The starting design was a 66-residue minibinder that laid one helix and two strands against a mostly helical patch of its target, a DUF3090 family protein from Chloroflexota.

The target sequence, which may be a single domain of that protein: MNNYYVRNIENIECVSIGSPGNRTFFLSLTNFNKVQEETRNESKIKIWLEKEQLVSLYLLLKSPEETQDKIEDNFIENFGVFNLEVKGTDFSLDSDSKTCKLIFLSEEINEENILIKIYIYLDKLQAENLGDKIIKVCESGRKKCPLCHLPKNLDGTCDGSPCFKKNGHINLN

The starting binder: PEPVRFELTIIAKRRNGRLIFEHSLRRRMDVDVIVELVEAVIRIFTADDPDIRIFIYVEPLEEREQ

The two are predicted to dock like this:
């Protein structure tokens, strides 16, 4: 099992690809583990996750259970610059008053049976923002209605309601 | 009043009854947090499948089970 440690992250994004019903998702972490006055480096991680895994992650991020043990995040300042693309298989989150330690169990995307464990250290604001990005991305796969501009559900409603601009009747001219 | 410990269970099934998601969260939460989580989950699952069935259970927990 290969262990990777990630801290001081500048960019965390949740990304979706495809159309409603056929979307795939990944988390993208870039520009982390910077040394001293480095403003940018080539570090990046892409973690592929299913929507259901993202929902579970969202629940953990928005309602973390605090650990009794203090989370140490001040040892080795530079864990190195690396690039990973993995398929997430499981994850957990430990939290104390200032730090969320998010742990992914994963497999390298191109080689099955290469197990990779990724430790991600977030402050509380970063963890909350990640949760917010997850919901925004997961719900944003809907097309916008050309009339009312609300997200259009597959059932034809505009964000759960009949279209304000379409009267809701089937009698269209 | 102080937040109590709740179990929040979310289940999502396709119209044909196939289970696609089940997660239980046991945390000390207030009502506002529970509502926020439920709204988010509904929005996420309905984004891709309008026929999905979502079941939500909220139960206050005793300090220990007997």
């Amino acid at each position: 099992m290969n262990n990777y440690y990630v801290r001081n992250i500048e960019n965390i994004e949740c990304v979706s690809i495809g159309s409603p019903g056929n979307r795939t998702f990944f988390l993208s972490l870039t520009n982390f583990n910077k040394v001293q006055e480095e403003t940018r480096n080539e570090s990046k991680i892409k973690i592929w996750l299913e929507k259901e895994q993202l929902v579970s992650l969202y629940l953990l991020l928005k309602s973390p259970e605090e650990t009794q043990d203090k989370i140490e995040d001040n040892f080795i300042e530079n864990f190195g610059v690396f690039n990973l693309e993995v398929k997430g298989t499981d994850f957990s989150l430990d939290s104390d008053s200032k730090t969320c330690k998010l742990i992914f169990l994963s497999e390298e995307i191109n080689e099955e049976n290469i197990l990779i464990k990724i430790y991600i250290y977030l402050d509380k604001l970063q963890a909350e923002n990640l949760g917010d990005k997850i919901i925004k991305v997961c719900e944003s796969g809907r097309k916008k209605c050309p009339l009312c501009h609300l997200p259009k559900n597959l059932d034809g409603t505009c964000d759960g309601s009949p279209c304000f601009k379409k009267n809701g009747h089937i009698n269209l001219n | 009043p102080e937040p109590v410990r709740f179990e929040l269970t979310i289940i999502a099934k396709r119209r044909n009854g196939r289970l696609i998601f089940e997660h239980s969260l046991r945390r000390r939460m207030d009502v506002d947090v529970i509502v926020e989580l439920v709204e988010a989950v509904i929005r996420i699952f309905t984004a891709d499948d309008p026929d999905i069935r979502i079941f939500i259970y909220v139960e206050p927990l005793e300090e220990r089970e007997q």

Every structure here was predicted, and every change in binding came from a computer model's judgment of those structures, with nothing measured.

The middle of the interface was greasy. From the binder's helix, Leu37, Ala40, Val41, Ile44 and Phe45 covered a surface built around the target's Val55, Tyr58, Leu59 and Ile135. The binder's strands added Ile10 and Phe21, along with His23, which hydrogen-bonded to target Ser56. Salt bridges ringed this core: binder Arg27 and Arg43 paired with target Glu65 and Glu139 respectively, binder Glu36 with target Lys62, and binder Asp48 with target Arg23 and Lys51.

A script then chose one swap per round and applied it to the baseline, the best design so far. A swap was carried forward only if it improved on that baseline.

Round 1 tried Arg27Glu and produced a poorer predicted binder. On the binder's second strand, the arginine had formed a salt bridge with target Glu65 and a hydrogen bond to the backbone of target Ser63. Glutamate still lay against both residues but made neither bond. It also put one negative charge beside another, a likely source of the penalty.

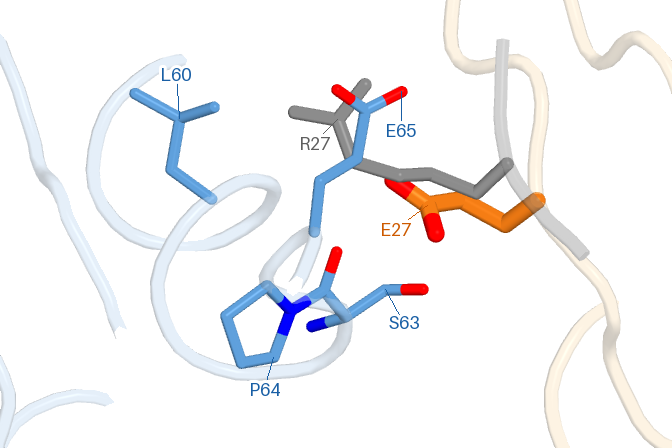
Arg27Glu, with the old side chain in gray, the new one in orange, and target residues Leu60, Ser63, Pro64 and Glu65 in blue. Throughout, dashed lines are the polar contacts of just the one model drawn; the description keeps to bonds found in a majority of the models.

Round 2, Thr46Arg, gave a better predicted binder and became the baseline. Neither the threonine nor the arginine at this helix position kept up any contact with the target, so the contacts did not explain the gain. Arginine generally suits a helix better than threonine does, which may have helped.

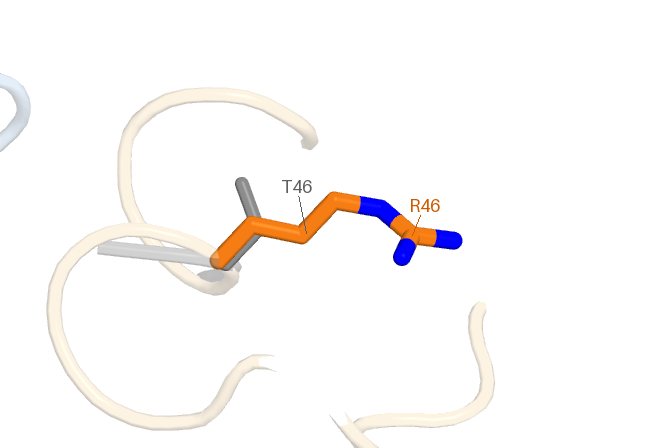
Thr46Arg on the binder, with no target residue near enough to be drawn.

With Leu25Lys in round 3, the design became a poorer predicted binder. This second-strand leucine had only grazed target Leu59 and Ser63, and the lysine just brushed target Leu60. Nearby, binder Arg27 traded its hydrogen bond to the backbone of target Ser63 for one to the side chain, and stopped resting against target Glu65. A charge at the edge of the greasy patch may have unsettled its neighbors.

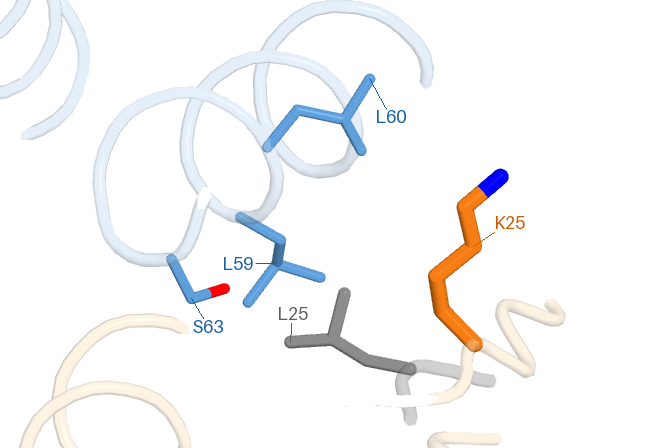
Leu25Lys beside target Leu59, Leu60 and Ser63.

Round 4 put the opposite charge there, Leu25Glu, and the result was a poorer predicted binder than the baseline. Glutamate made no lasting contact with the target, and binder His23 lost both its hydrogen bond and its packing with target Ser56. Since either charge hurt, the position probably favored a nonpolar side chain, however light its direct contact.

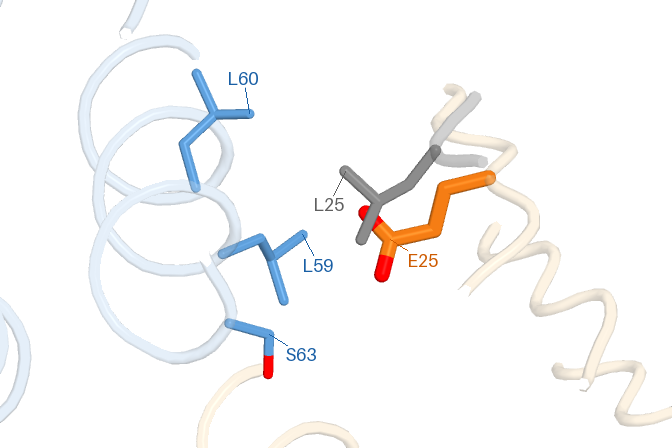
Leu25Glu with the target's Leu59, Leu60 and Ser63.

Phe45Tyr, in round 5, left predicted binding about the same and was not kept. From the binder's helix, the phenylalanine had leaned on target Lys51, Glu52 and Val55, and tyrosine held on to Lys51 and Val55. Elsewhere, binder Arg5 gained a salt bridge to target Glu65, and the backbone of binder Ile44 bonded to target Lys51. Meanwhile binder Val41 came away from target Val55, and binder Asp48 from target Gly21. The retained ring seemed to do much the same job, with the other changes perhaps cancelling out.

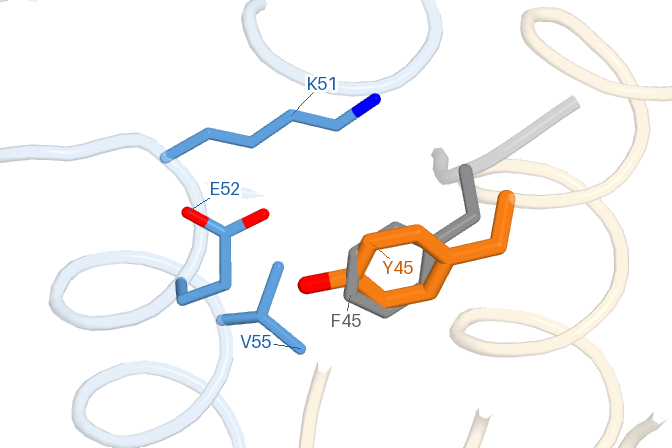
Phe45Tyr next to target Lys51, Glu52 and Val55.

Round 6 brought Phe21His and a far poorer predicted binder. Reaching from the second strand, the phenylalanine had covered target Glu52 and Val55, whereas histidine touched only Glu52. A new backbone hydrogen bond between binder Ala47 and target Arg142 did not make up the difference. The smaller, more polar ring was probably a poor partner for the nonpolar valine.

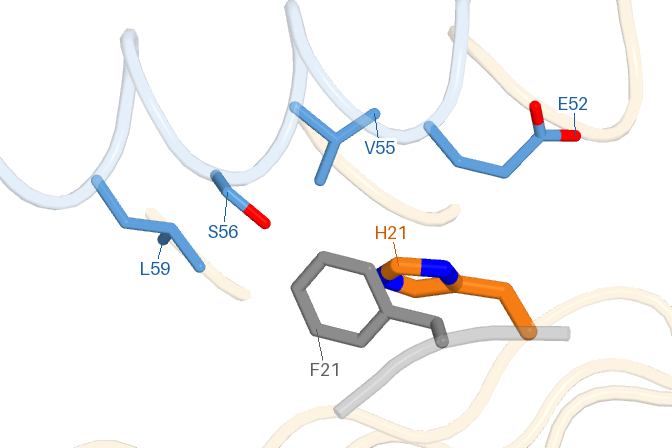
Phe21His among target Glu52, Val55, Ser56 and Leu59.

In round 7, Phe45His made the design a much poorer predicted binder. Where phenylalanine had sat against target Lys51, Glu52 and Val55, the histidine version could not be placed on the target with confidence, leaving no new contacts to read. Given that tyrosine had been tolerated, this spot seemed to need a larger, more hydrophobic ring than histidine offers.

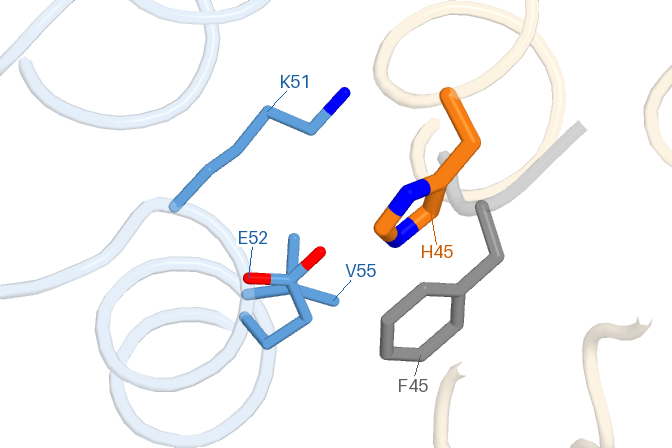
Phe45His shown with target Lys51, Glu52 and Val55.

Round 8 tested Ala40Leu, which came out a poorer predicted binder. The alanine on the binder's helix had nestled against target Tyr58 and Ile135. Leucine kept those contacts and reached target Glu139, and the backbone of binder Ile44 bonded to target Lys51. But packing was lost between binder Ile10 and target Leu59, binder Arg43 and target Glu139, and binder Ile44 and target Ile135. The added bulk may have propped the surfaces apart.

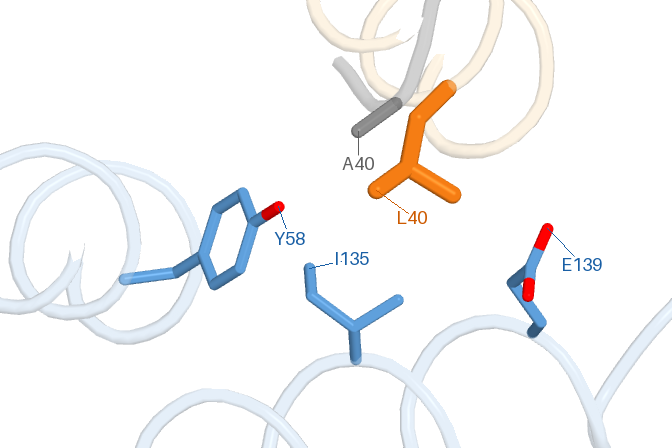
Ala40Leu facing target Tyr58, Ile135 and Glu139.

Ala40Gly followed in round 9 and was neither a better nor a poorer predicted binder, so alanine stayed. Glycine only skimmed target Tyr58 and Ile135, but binder Val41 now met Tyr58, and binder Arg5 paired with target Glu65. Removing a methyl group here was apparently easier to absorb than adding bulk, perhaps because a neighbor could fill in.

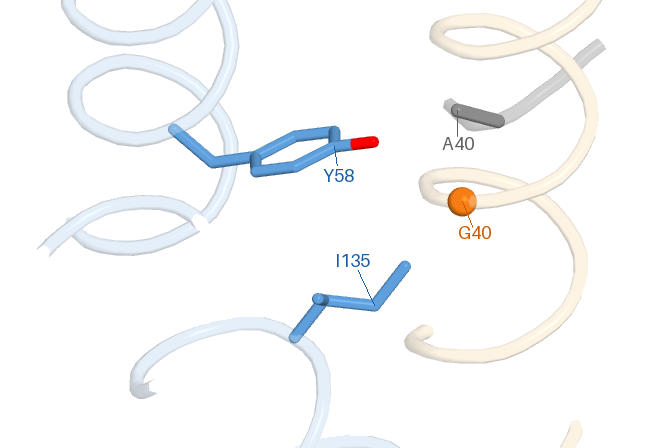
Ala40Gly near target Tyr58 and Ile135.

Round 10, Val41Ile, yielded a poorer predicted binder. The valine on the binder's helix had touched target Val55, and the isoleucine touched both Val55 and Leu59 on the target. With nothing visibly lost, the contacts did not account for the drop. One possibility is that the extra carbon fitted awkwardly in the core as it was then arranged.

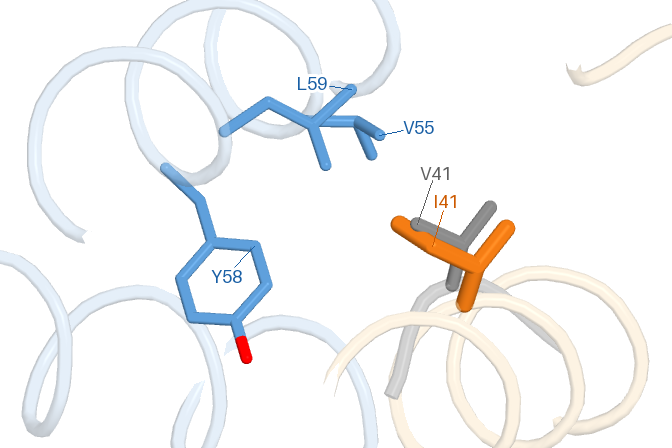
Val41Ile alongside target Val55, Tyr58 and Leu59.

The swap in round 11 was Ile10Val, and it made a poorer predicted binder. From the first strand, the isoleucine had reached target Leu59. Valine is similarly branched and greasy but one carbon shorter, and it made no stable contact with the target. Reach was most likely what it lacked.

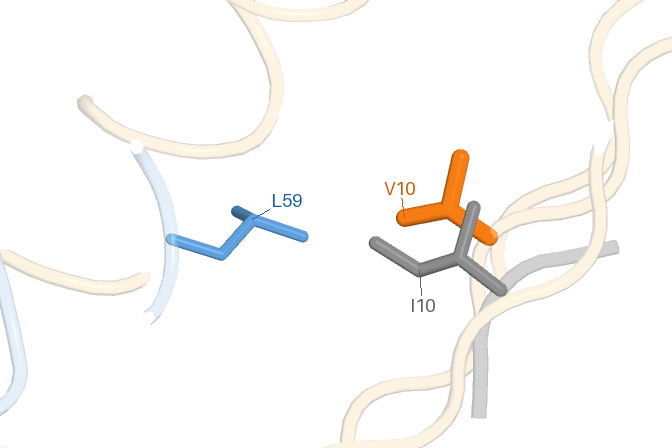
Ile10Val and the target's Leu59.

Round 12 introduced Ala40Met, leaving the design a poorer predicted binder. Methionine lay against target Tyr58 and Ile135, just as alanine had. Binder Arg5 picked up its salt bridge to target Glu65 and the backbone of binder Ile44 bonded to target Lys51, while binder Ala47 lost touch with target Glu139. A flexible chain had now fallen short as well as a branched one, which suggested that room was limited at this position.

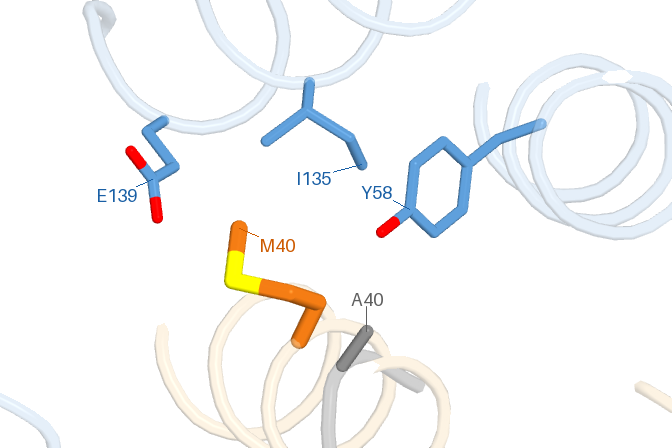
Ala40Met with target Tyr58, Ile135 and Glu139.

Leu37Asn, the swap of round 13, gave a poorer predicted binder. This helix leucine had fitted among target Tyr58, Leu59 and Lys62. Asparagine stayed against Tyr58 and Leu59, lost Lys62, and formed hydrogen bonds to target Tyr58 and Ser63. An amide gives up bonds to water when it enters an interface, so the new ones probably did not repay the loss of hydrophobic surface.

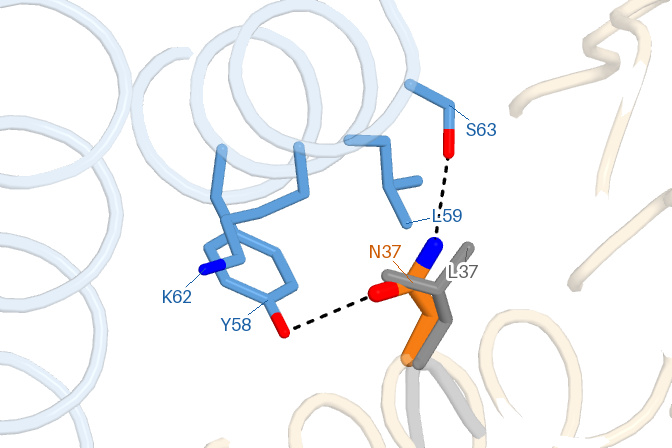
Leu37Asn amid target Tyr58, Leu59, Lys62 and Ser63.

Round 14 repeated Arg27Glu, now on the baseline carrying Thr46Arg, and this time the design was a far poorer predicted binder. The salt bridge to target Glu65 and the hydrogen bond to the backbone of target Ser63 disappeared again. Glutamate lay along the target's loop from Ser63 to Glu65 and even bonded to the backbone of Glu65, yet the two acids remained close. Repulsion was a plausible cause in both rounds, though the contacts did not show why the penalty was larger here.

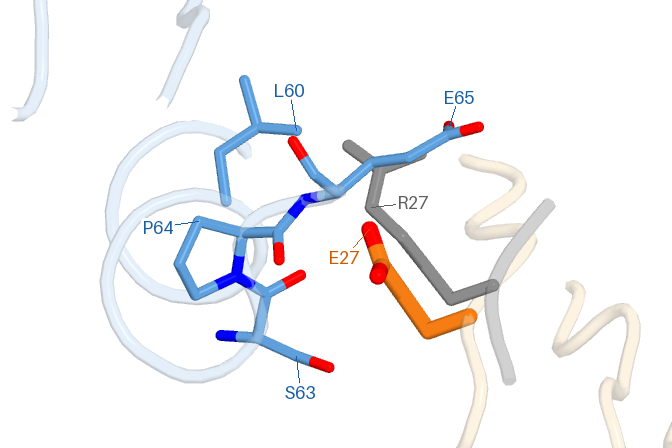
Arg27Glu beside target Leu60, Ser63, Pro64 and Glu65.

In round 15 came Ile44Tyr, a much poorer predicted binder. The isoleucine had pointed from the binder's helix into a spot bordered by target Lys51, Val55, Ile135 and Cys138. With tyrosine, no reliable arrangement of the complex emerged. The large, rigid ring may simply have had nowhere to go.

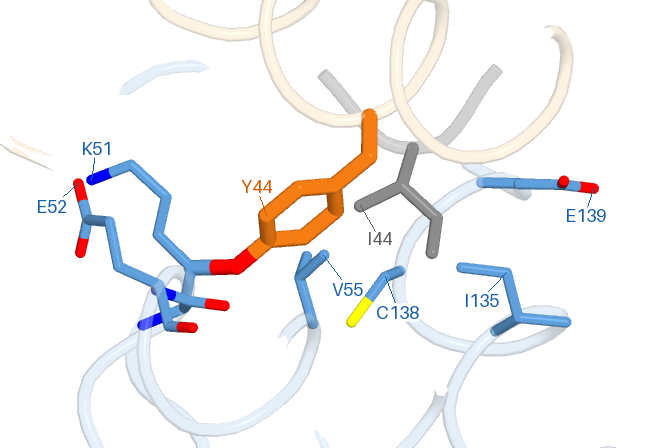
Ile44Tyr with target Lys51, Glu52, Val55, Ile135, Cys138 and Glu139.

Round 16 tried Phe21Trp, and predicted binding was essentially unchanged, so the baseline kept phenylalanine. Tryptophan preserved the contacts with target Glu52 and Val55, extended to target Leu59, and hydrogen-bonded to target Ser56 and the backbone of Glu52. Binder Ile10, however, lost its own contact with Leu59, which may have offset the gains. Set beside the histidine result, this suggested that the ring needed to be big and greasy enough to cover Val55.

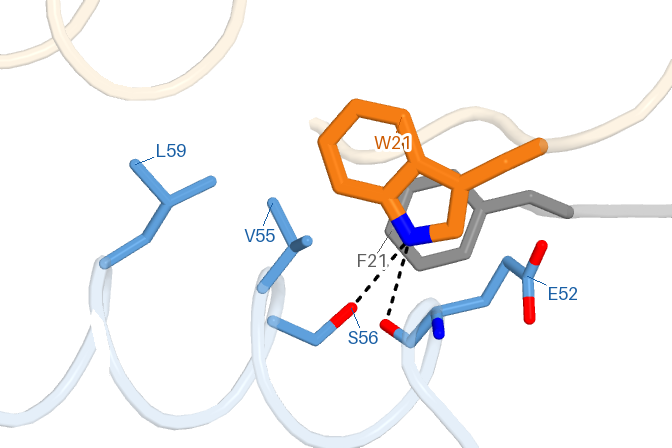
Phe21Trp near target Glu52, Val55, Ser56 and Leu59.

After Ala47Ser in round 17, the design was about as good a predicted binder as before, and the swap was dropped. The alanine on the binder's helix had rested on target Glu139. Serine instead hydrogen-bonded to target Arg23, Lys51 and the backbone of Cys138. Target Lys51 also gained a bond to the backbone of binder Ile44 and lost contact with binder Phe45. These polar groups could presumably bond about as well to water, leaving little net benefit.

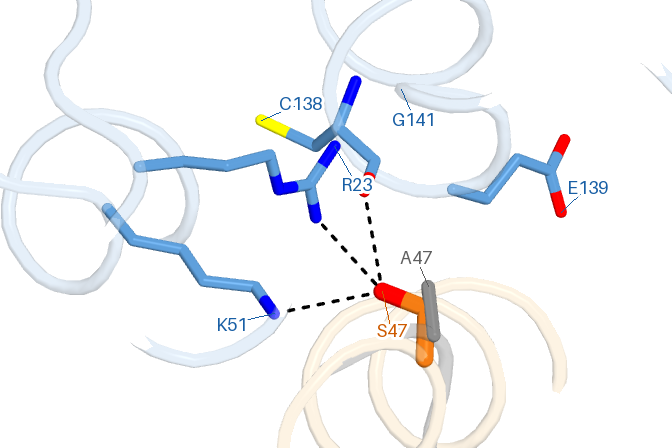
Ala47Ser among target Arg23, Lys51, Cys138, Glu139 and Gly141.

Round 18, Ile44Gln, produced a poorer predicted binder. Glutamine kept the isoleucine's contacts with target Val55, Ile135 and Cys138, added target Glu139, and bonded to target Lys51 through both side chain and backbone. Binder Phe21 and Val41 gained contacts with target Ser56 and Tyr58 respectively, while binder Ala47 left Glu139. The interface looked busier, but fitting a long polar side chain into a tight, largely nonpolar spot probably cost more than it returned.

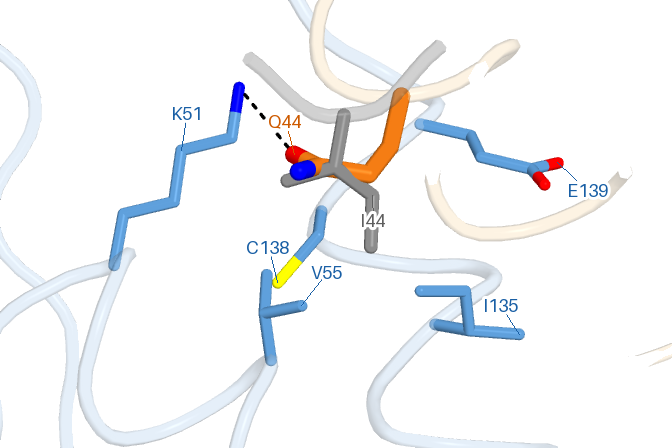
Ile44Gln facing target Lys51, Val55, Ile135, Cys138 and Glu139.

Ile44Ala, in round 19, made a far better predicted binder and became the baseline. Alanine gave up the isoleucine's packing against target Lys51, Val55 and Ile135. It sat against target Cys138 and Glu139, with its backbone hydrogen-bonded to Lys51. That bond had also appeared in several rounds that brought no gain, so it was unlikely to be the whole explanation. Size fitted the series better: tyrosine was far poorer, glutamine poorer and alanine far better, as though a small side chain let the helix settle more comfortably onto the target.

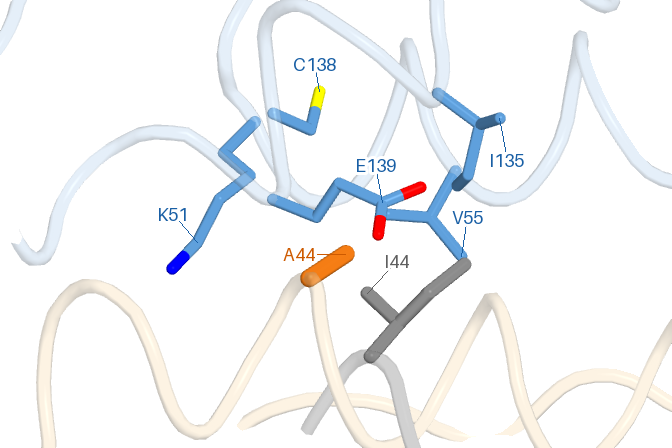
Ile44Ala facing target Lys51, Val55, Ile135, Cys138 and Glu139.

The best design overall was therefore Thr46Arg + Ile44Ala, a far better predicted binder than the start, with a confidently modelled interface.

Its sequence: PEPVRFELTIIAKRRNGRLIFEHSLRRRMDVDVIVELVEAVIRAFRADDPDIRIFIYVEPLEEREQ

In this complex, binder Arg46 formed a salt bridge with target Asp159, a contact absent when that swap was first made. Binder Leu25 and Val41 both lay against target Leu59. Binder Arg27 still held the backbone of target Ser63 and touched target Glu65, although their salt bridge was gone, as was the one between binder Glu36 and target Lys62.

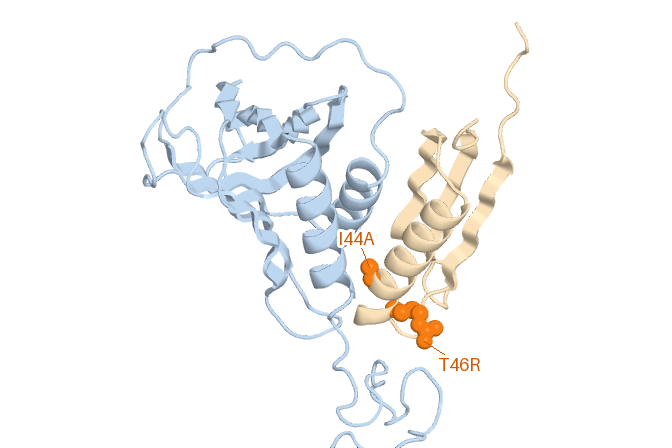
The whole final complex, with the target in pale blue, the binder in pale orange and the side chains of Thr46Arg + Ile44Ala as orange spheres.

For this target, the predictions favor a closely fitted hydrophobic cover over its Val55, Tyr58 and Leu59. On the binder, that means large aromatic rings at 21 (Phe or Trp) and 45 (Phe or Tyr), leucine at 25 and 37, isoleucine at 10 and valine at 41. Where the binder's helix passes target Ile135 and Cys138, they favor small side chains: alanine or glycine at 40 and, above all, alanine at 44. At the rim they prefer arginine at binder positions 27 and 46, and accept alanine or serine at 47. Binder His23, Arg43 and Asp48 supply polar contacts in both the first and final models, but were never varied.

The things to avoid on the binder are histidine in place of either phenylalanine, bulk at 40 or 44, a charge at 25, a polar amide at 37, and an acid facing target Glu65. Added contacts and hydrogen bonds were a poor guide on their own, and the largest predicted gain came from making a side chain smaller.